# Side-chain preferences of a minibinder against a nucleoside phosphorylase domain

A helical tryptophan marks one end of a largely hydrophobic site on the nucleoside phosphorylase domain-containing protein of *Neosynechococcus sphagnicola*, the target of a 77-residue minibinder. All structures here are computer models, and all effects on binding are predicted from them rather than measured.

Target sequence: MSALIDLILVPQGAEYQSVTQGARAVEMPNVKVLAVPVGLQPLRNYLYHWIHQDDFQKLHQPRIVIMGLCGSLQPVYGVGDGVIYRGCLSSQPSEKFQVCDSDFTARLQTRFPTLPLVTAWSSDRLMVTAQEKRHLGQTTGAAVVDMEGAAALEVLADTGASLAMVRVVSDDCHHDLPDITAALSLDGSLLPLPLALGLIRQPLAAARLIQGSWRGLTILRHLTTQLLTPDLEPS

Starting binder: FSKDDVKELAKIFKDIAKEDGDDFDEEERDLLKKIIKYLEKLIEADDDDEEKREEIREKVQELLTEFILRVLFGIPV

A model of the two together, with the target as the first chain:
Amino acid sequence: MSALIDLILVPQGAEYQSVTQGARAVEMPNVKVLAVPVGLQPLRNYLYHWIHQDDFQKLHQPRIVIMGLCGSLQPVYGVGDGVIYRGCLSSQPSEKFQVCDSDFTARLQTRFPTLPLVTAWSSDRLMVTAQEKRHLGQTTGAAVVDMEGAAALEVLADTGASLAMVRVVSDDCHHDLPDITAALSLDGSLLPLPLALGLIRQPLAAARLIQGSWRGLTILRHLTTQLLTPDLEPS
Amino acid sequence: FSKDDVKELAKIFKDIAKEDGDDFDEEERDLLKKIIKYLEKLIEADDDDEEKREEIREKVQELLTEFILRVLFGIPV
């Protein structure tokens, strides 16, 4: 599997920890896992700097998988479901569709034959309410929402890298998230005091977030091990 | 928080423990057990003993925050 993938990019924090744990379960992994900031602008800034560094410049046409969690925009995609990206629409007004590498994506589909191929929406803000998520899914056709995909495709498009993406749904489109928008800083980090305030105000939404995130992170860890394991058969 | 809300919270965490118990590390399992324990204490607490109920609620909030930090952000506490 190291011959397929050179690098995994994953949002910092629990997603990075789960992907790292999944990769460590594989004997002699040749893949590097890189933690990246959360959010369209923080990720854009990070990747733009990174592609000019020697560590990136030394790579020849790297195959990069972006992994992490996502939210559902349609009822058919439930918590714990993995998805493979066809590409991303952006929250920008241009409605620009940015496409993942088709050959690399097809190899991921062979590896994960039960995962649907979907279009994602990349949002510049946390999508808190179930109603706005369903509305976005209905108006755009996007299956899932993230906060990173379009920025990665935008910055890496002209670098010779081949990009594909696999994500796991952590929140459905039927229940509101706790409003922890204030807990997400402008640099893509999490602020503990605003987080505590958001959880205190909405304990049922907080519990659902915990349940969905835990299930999503567990599946993400297993998918990472499956991705990197030679001859693993789907079951 | 109504008693029904507390019961639903307890159900959610019991379901997590039942369905995914082997996938948690020891510290996450311990936090999960504590969350369930204190939610059950809150269900059983006398409705007229507001001081005890508030003490239990504060503990639940602390445990939830710690569990989310570990699960979502990989931060040991």

Residues numbered 190 and above belong to the target, as does Ala14; all others named belong to the binder. Initially, binder helix 1 runs along the target from Pro203 past Trp214, while helix 3 covers Leu195, Leu199, Ile200 and Ile210. Each trial edits the reference, the best design so far, and its edits are carried forward only if they improve on it.

## Helix 3 and its surroundings

Trial 1 puts aspartate in place of Glu28, which grazes target Trp214, and leucine in place of Ile68, which rests against Leu199 and Ile210. Evaluated in the model, the pair neither helps nor hurts binding and is not kept. Asp28 has no stable target contact, and Leu68 retains the isoleucine's partners, suggesting that the isomers fill this space similarly.

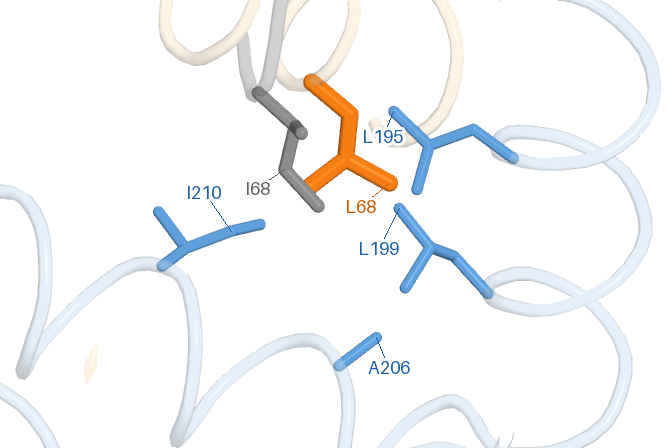
Leucine (orange) in place of binder Ile68 (gray), with target Leu195, Leu199, Ala206 and Ile210 in blue. Only one of the repeated predictions is pictured each time, with dashes for its possible hydrogen bonds; the text goes by what most predictions agree on, which may be fewer bonds.

Trial 2 puts valine in place of Ile12, leucine in place of Asp23, serine in place of Leu64 and glutamate in place of Leu72. In the reference, Ile12 contacts target Ala207 and Gln211, Asp23 meets Thr218 and forms a salt bridge with Arg221, Leu64 brushes Ile210, and Leu72 lies against Leu209 and Ser213. The combination is unfavorable for predicted binding. The binder can no longer be placed reliably on the target. A charge at the nonpolar position 72 is a plausible cause, but no edit is isolated.

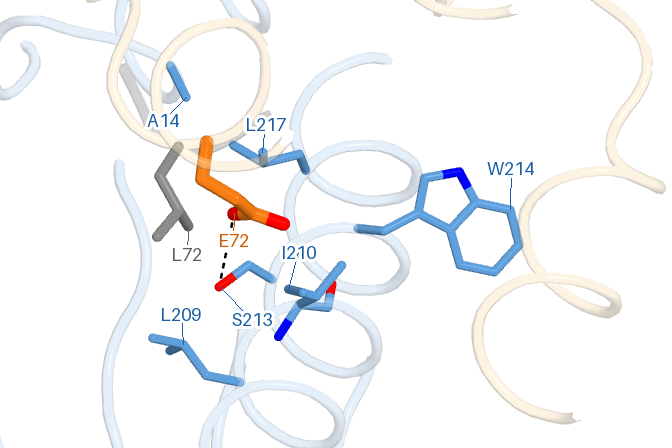
Glutamate in place of binder Leu72, with target Leu209, Ile210, Ser213 and Trp214.

Trial 3 puts methionine in place of Phe24, a loop residue lying against target Trp214. Computed binding is essentially unaltered, and Phe24 stays. Met24 still meets the tryptophan, although Leu72 loses Ser213. A flexible nonpolar side chain can apparently stand in for the ring.

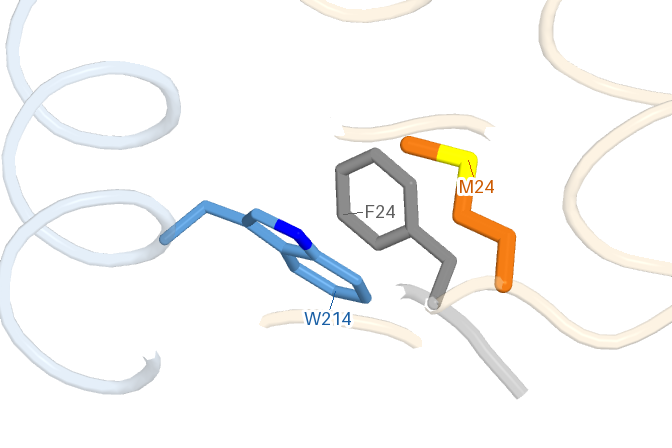
Methionine in place of binder Phe24, with target Trp214.

Trial 4 puts phenylalanine in place of Ile68, the helix 3 neighbor of target Leu199 and Ile210. Relative to the reference, the edit is predicted to favor complex formation, and it is carried forward. Phe68 keeps those partners and adds Ile200 and Ala206. The binder shifts, separating Phe13 and Phe67 from Ile210 and breaking the salt bridge from Asp23 to Arg221. Fuller coverage of the hydrophobic surface probably outweighs these losses.

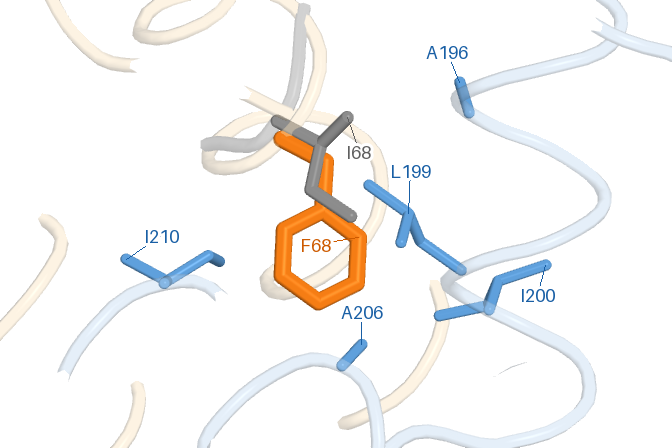
Phenylalanine in place of binder Ile68, with target Leu199, Ile200, Ala206 and Ile210, and the old binder overlaid on the new pose.

Trial 5 puts lysine in place of Gln61, a helix 3 residue that now only skims target Ile200. On evaluation, the edit helps predicted binding and joins the reference. Lys61 touches Ile200 just as lightly, while distant Val77 gains contact with Leu190. The local contacts do not explain the improvement.

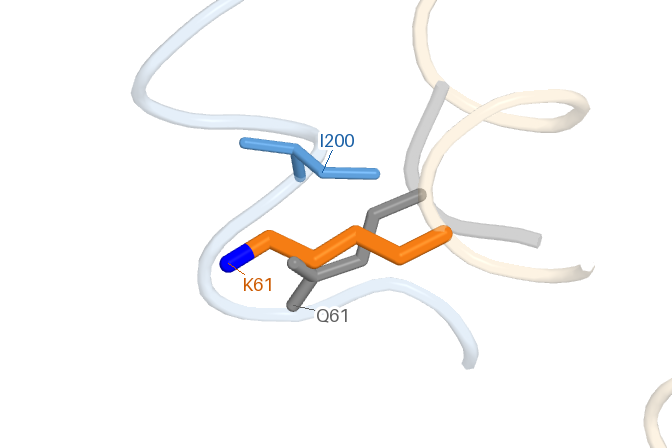
Lysine in place of binder Gln61, with target Ile200.

Trial 6 puts valine in place of Leu31, a helix 2 residue with no persistent target contact. The edit is unfavorable for modelled binding. Val31 also stays clear of the target; elsewhere, Phe73 takes over Leu195 from Leu72, and Val77 loses Leu190. The effect is presumably indirect, as the smaller, β-branched valine may support the binder's fold less well.

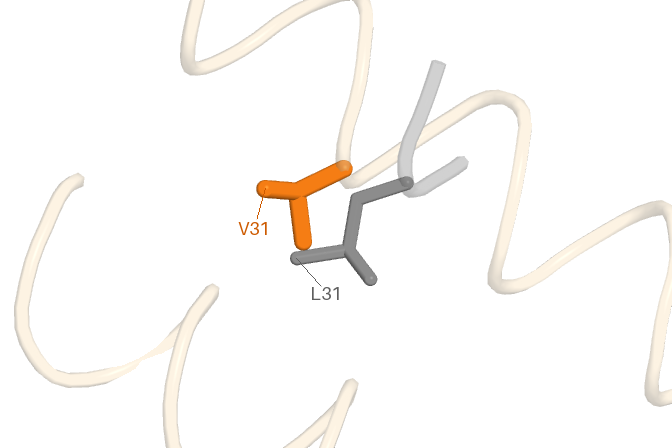
Valine in place of binder Leu31, with no target residue near enough to show.

Trial 7 puts aspartate in place of Glu19, the salt-bridge partner of target Arg215, and glutamine in place of Leu64, which grazes Ile200 and Pro203. The computation gives about the same binding, so neither is kept. Asp19 trades the bridge for contact with Trp214, and Gln64 hydrogen-bonds to the Pro203 backbone. As the binder shifts, Phe13 regains Ile210, Asp23 regains Arg221 and Lys61 reaches Pro203, but Phe68 loses Ile200 and Ala206, and Leu72 loses Leu195. Gains and losses may cancel.

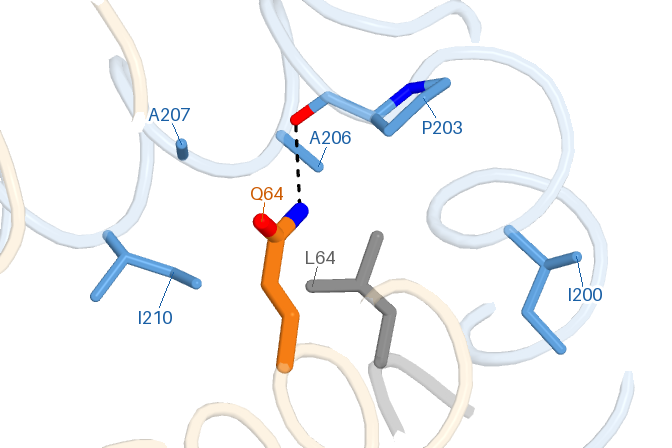
Glutamine in place of binder Leu64, with target Ile200, Pro203, Ala206 and Ala207.

Trial 8 puts tyrosine in place of Phe68, which sits among target Leu199, Ile200, Ala206 and Ile210. Compared with the reference, the edit seems to disfavor complex formation in the model. Tyr68 keeps these neighbors and adds Pro203, hydrogen-bonding to its backbone, while Phe73 loses Pro192. Removing the hydroxyl from water may cost more than the new bond returns.

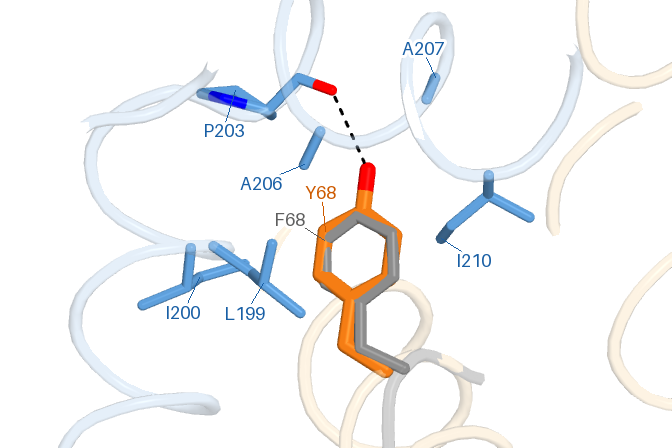
Tyrosine in place of binder Phe68, with target Leu199, Ile200, Pro203, Ala206 and Ile210.

## Helix 1 and the loops

Trial 9 puts aspartate in place of Glu19 alone, at the helix 1 salt bridge to target Arg215. Evaluated by itself, this edit hurts predicted binding. Asp19 makes no lasting target contact, probably because it is a methylene too short to reach the arginine. By inference, Gln64 compensates for this edit in trial 7.

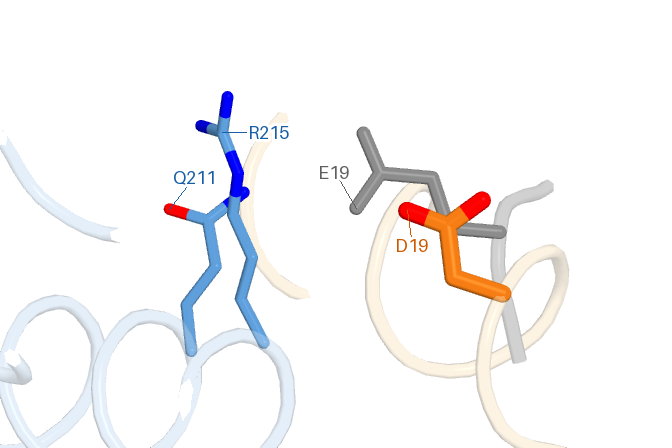
Aspartate in place of binder Glu19, with target Gln211 and Arg215.

Trial 10 puts glycine in place of Asp5, which leans on target Leu204 near the start of helix 1. The edit is predicted to be unfavorable for binding. Gly5 scarcely reaches Leu204, and Val77 loses Leu190. Removing the side chain likely sacrifices contact surface and may also loosen the helix.

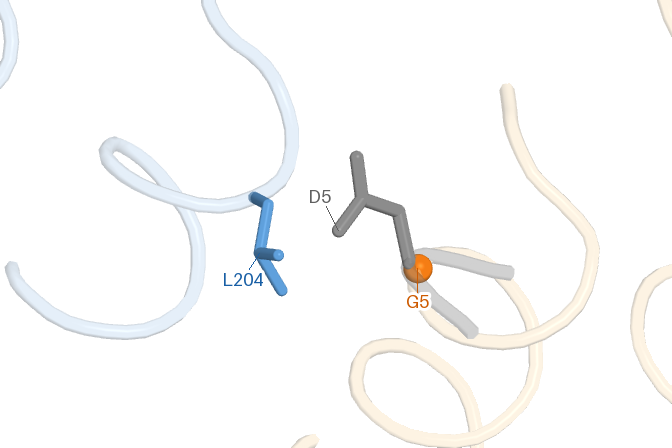
Glycine in place of binder Asp5, with target Leu204.

Trial 11 puts histidine in place of Phe24, the loop's contact with target Trp214. Computed binding is weaker. His24 still meets the tryptophan, but the binder moves: Asp23 pairs with Arg221, Leu69 reaches Pro192, and Phe73 replaces Val77 against Leu190. Since methionine is tolerated here, nonpolar character seems to matter more than having a ring.

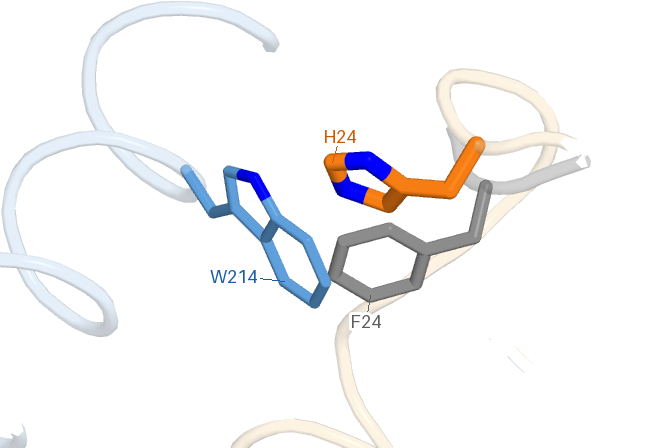
Histidine in place of binder Phe24, with target Trp214 and the old binder overlaid on the new pose.

Trial 12 puts serine in place of Pro76, a tail residue in light contact with target Ala14. Relative to the reference, the edit is expected to disfavor complex formation. Ser76 has no steady partner and Val77 leaves Leu190, although Leu69 gains Pro192 and Phe73 gains Leu190 and Leu195. Proline's rigidity may help hold the tail in position.

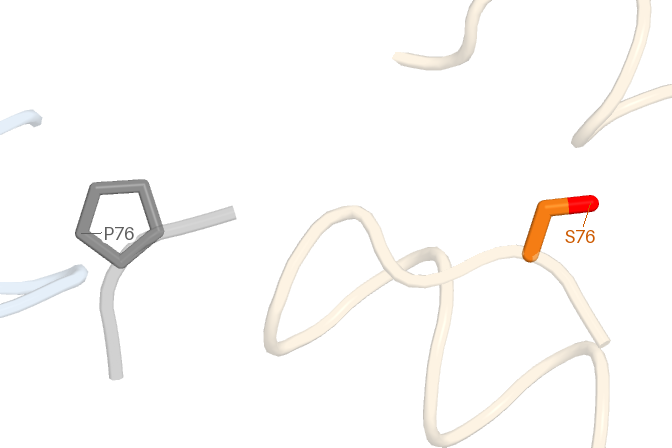
Serine in place of binder Pro76, with the old binder overlaid on the new pose and no target residue near enough to show.

Trial 13 puts glutamate in place of Asp5, again at the contact with target Leu204. In the modelled complex, the edit hurts binding. Glu5 preserves the charge but has no stable target contact. Together with the glycine result, this suggests that aspartate's short side chain suits the position and that charge alone is insufficient.

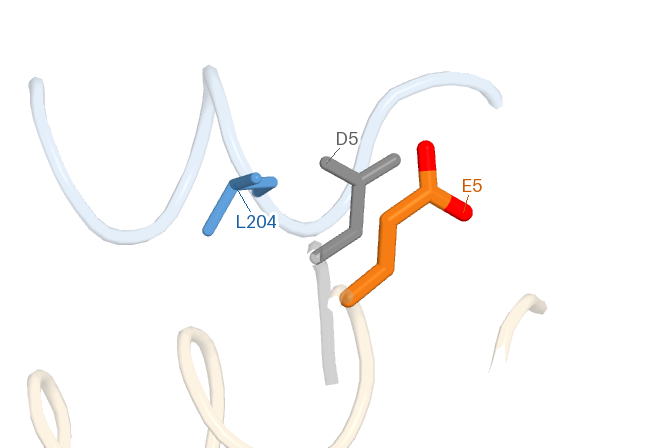
Glutamate in place of binder Asp5, with target Leu204.

## The Trp214 edge and the helix 3 face

Trial 14 puts leucine in place of Phe24, which contacts target Trp214, and phenylalanine in place of Leu64, which brushes Ile200 and Pro203. The pair is strongly unfavorable for predicted binding. Leu24 retains Trp214 and Phe64 settles on Pro203, but Phe68 loses Ile200. New polar contacts, from Asp20 to Trp214 and from Asp23 to Thr218 and Arg221, do not rescue the design. Phe64 may crowd Phe68 one helical turn away, though either edit could be responsible.

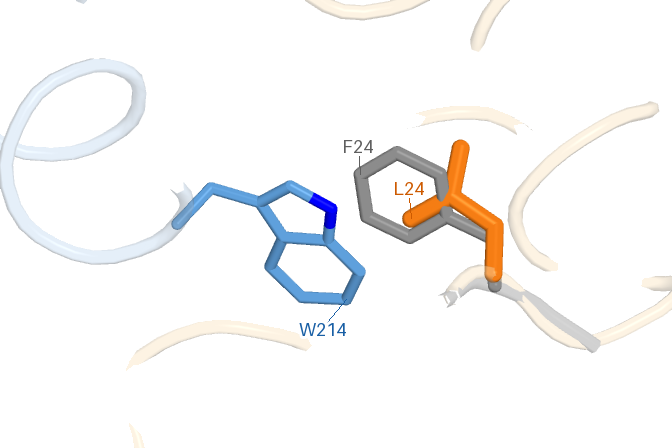
Leucine in place of binder Phe24, with target Trp214 and the old binder overlaid on the new pose.

Trial 15 puts histidine in place of Asp20, which contacts target Trp214 from helix 1, and glutamine in place of Leu64, which skims Ile200 and Pro203. Computed binding is much tighter, and both edits enter the reference. His20 spans Trp214 and Arg215, while Gln64 rests on Pro203 and hydrogen-bonds to its backbone. The pose shifts, bringing Phe13 to Ile210, Lys61 to Pro203 and Thr65 to Ala196; Phe68 gives up Ile200 and Ala206, and Leu72 gives up Leu195. An imidazole plausibly suits the tryptophan better than a carboxylate does, and glutamine can satisfy a backbone carbonyl, but the gain belongs to the pair.

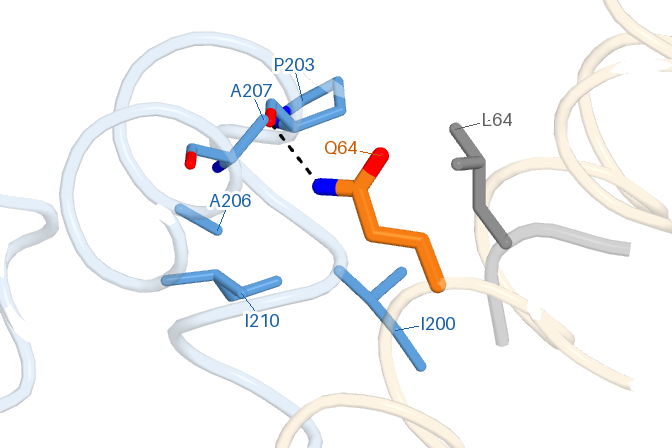
Glutamine in place of binder Leu64, with target Ile200, Pro203, Ala206, Ala207 and Ile210.

Trial 16 puts valine in place of Thr65, which meets target Ala196, Leu199 and Ile200 from helix 3. Against the reference, the edit is predicted to disfavor complex formation. Val65 loses Leu199, Phe13 loses Ile210, and Asp23 loses its contact and hydrogen bond with Trp214. Meanwhile, Asp15 pairs with Arg215, and Ile16 and Phe67 reach Trp214. Exchanging a hydroxyl for a methyl group may subtly impair the fit despite adding hydrophobicity.

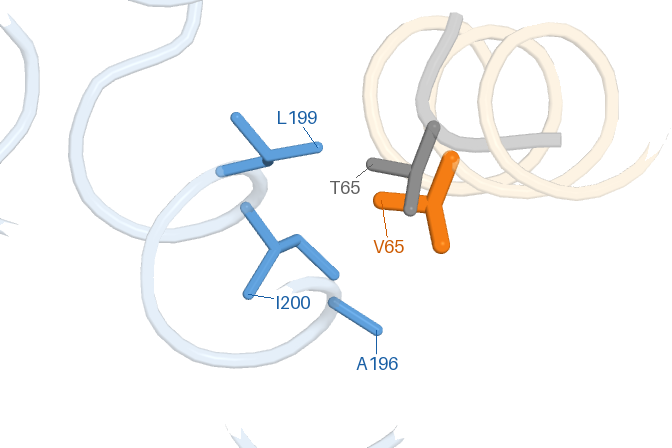
Valine in place of binder Thr65, with target Ala196, Leu199 and Ile200.

Trial 17 puts glutamate in place of Asp23, valine in place of Thr65, phenylalanine in place of Leu69 and tryptophan in place of Phe73. In the reference, Asp23 touches and hydrogen-bonds to target Trp214; Thr65 meets Ala196, Leu199 and Ile200; Leu69 contacts Leu195; and Phe73 covers Leu190 and Leu195. The combination is favorable for predicted binding and is carried forward whole. Glu23 keeps the Trp214 interactions and adds a hydrogen bond to Thr218, while Val65 again lacks Leu199. Phe69 adds Pro192 and Ala196, Trp73 gains Pro192 as Ile75 loses it, and Phe68 reaches Leu195. Larger rings and a longer acid may together extend the interface. Val65, unfavorable alone, may simply be carried by the others.

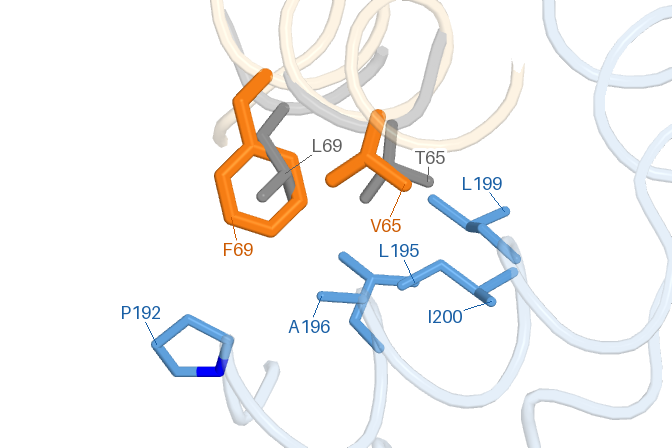
Valine in place of binder Thr65 and phenylalanine in place of Leu69, with target Pro192, Leu195, Ala196, Leu199 and Ile200.

Trial 18 puts phenylalanine in place of Asp5, arginine in place of Lys61, methionine in place of Gln64 and threonine in place of Phe67. Beforehand, Asp5 contacts target Leu204, Lys61 meets Ile200, Phe67 meets Ile210, and Gln64 lies against Pro203 and Ala207, hydrogen-bonding to the proline's backbone. The set is strongly unfavorable for modelled binding. The new side chains keep those neighbors and Phe5 adds Pro203, but Met64 cannot make the hydrogen bond. Glu23 also loses Trp214, and Trp73 loses Pro192. The missing polar contacts may contribute, although the edits cannot be separated.

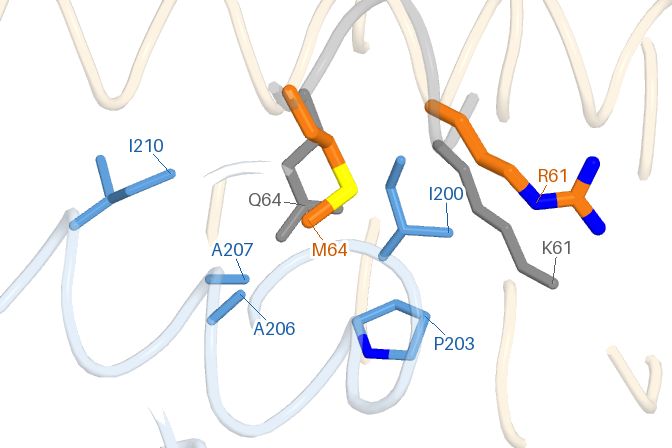
Methionine in place of binder Gln64 and arginine in place of Lys61, with target Ile200, Pro203, Ala207 and Ile210.

## The whole interface

The best design is that of trial 17, which is predicted to bind far better than the starting binder. It carries His20, Glu23, Lys61, Gln64, Val65, Phe68, Phe69 and Trp73.

Final binder: FSKDDVKELAKIFKDIAKEHGDEFDEEERDLLKKIIKYLEKLIEADDDDEEKREEIREKVKELQVEFFFRVLWGIPV

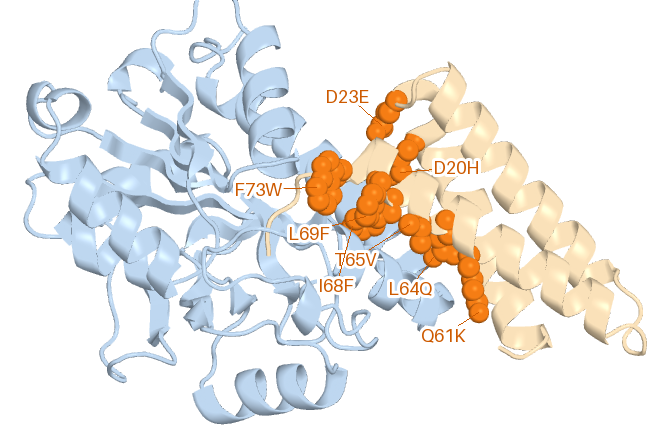
The final complex, with the target pale blue, the binder pale orange and the side chains that differ from the start as orange spheres.

The predictions favor broad nonpolar coverage of the target from Leu190 to Ile210. The clearest case is binder position 68, where phenylalanine does better than isoleucine or tyrosine against Leu199 and Ile210. Leu72 lies nearby, and Phe69 and Trp73, supported only as part of a group, cover Pro192 and Leu195. Target Trp214 is best served by phenylalanine or methionine at position 24, flanked by His20 and Glu23, each of which also arrives with other edits.

Around this core, the predictions favor polar side chains of suitable reach: glutamate at 19 for target Arg215, glutamine at 64 for the Pro203 backbone, and aspartate at 5 beside Leu204. Lysine is preferred to glutamine at 61, for no evident reason. They disfavor a hydroxyl on the ring at 68, histidine at 24, a shorter acid at 19, glycine or glutamate at 5, and valine alone at 65. Glutamate at 72 and serine, phenylalanine or methionine at 64 are suspect, though tested only in combinations. Leu31 and Pro76 appear worth preserving despite making little or no contact with the target.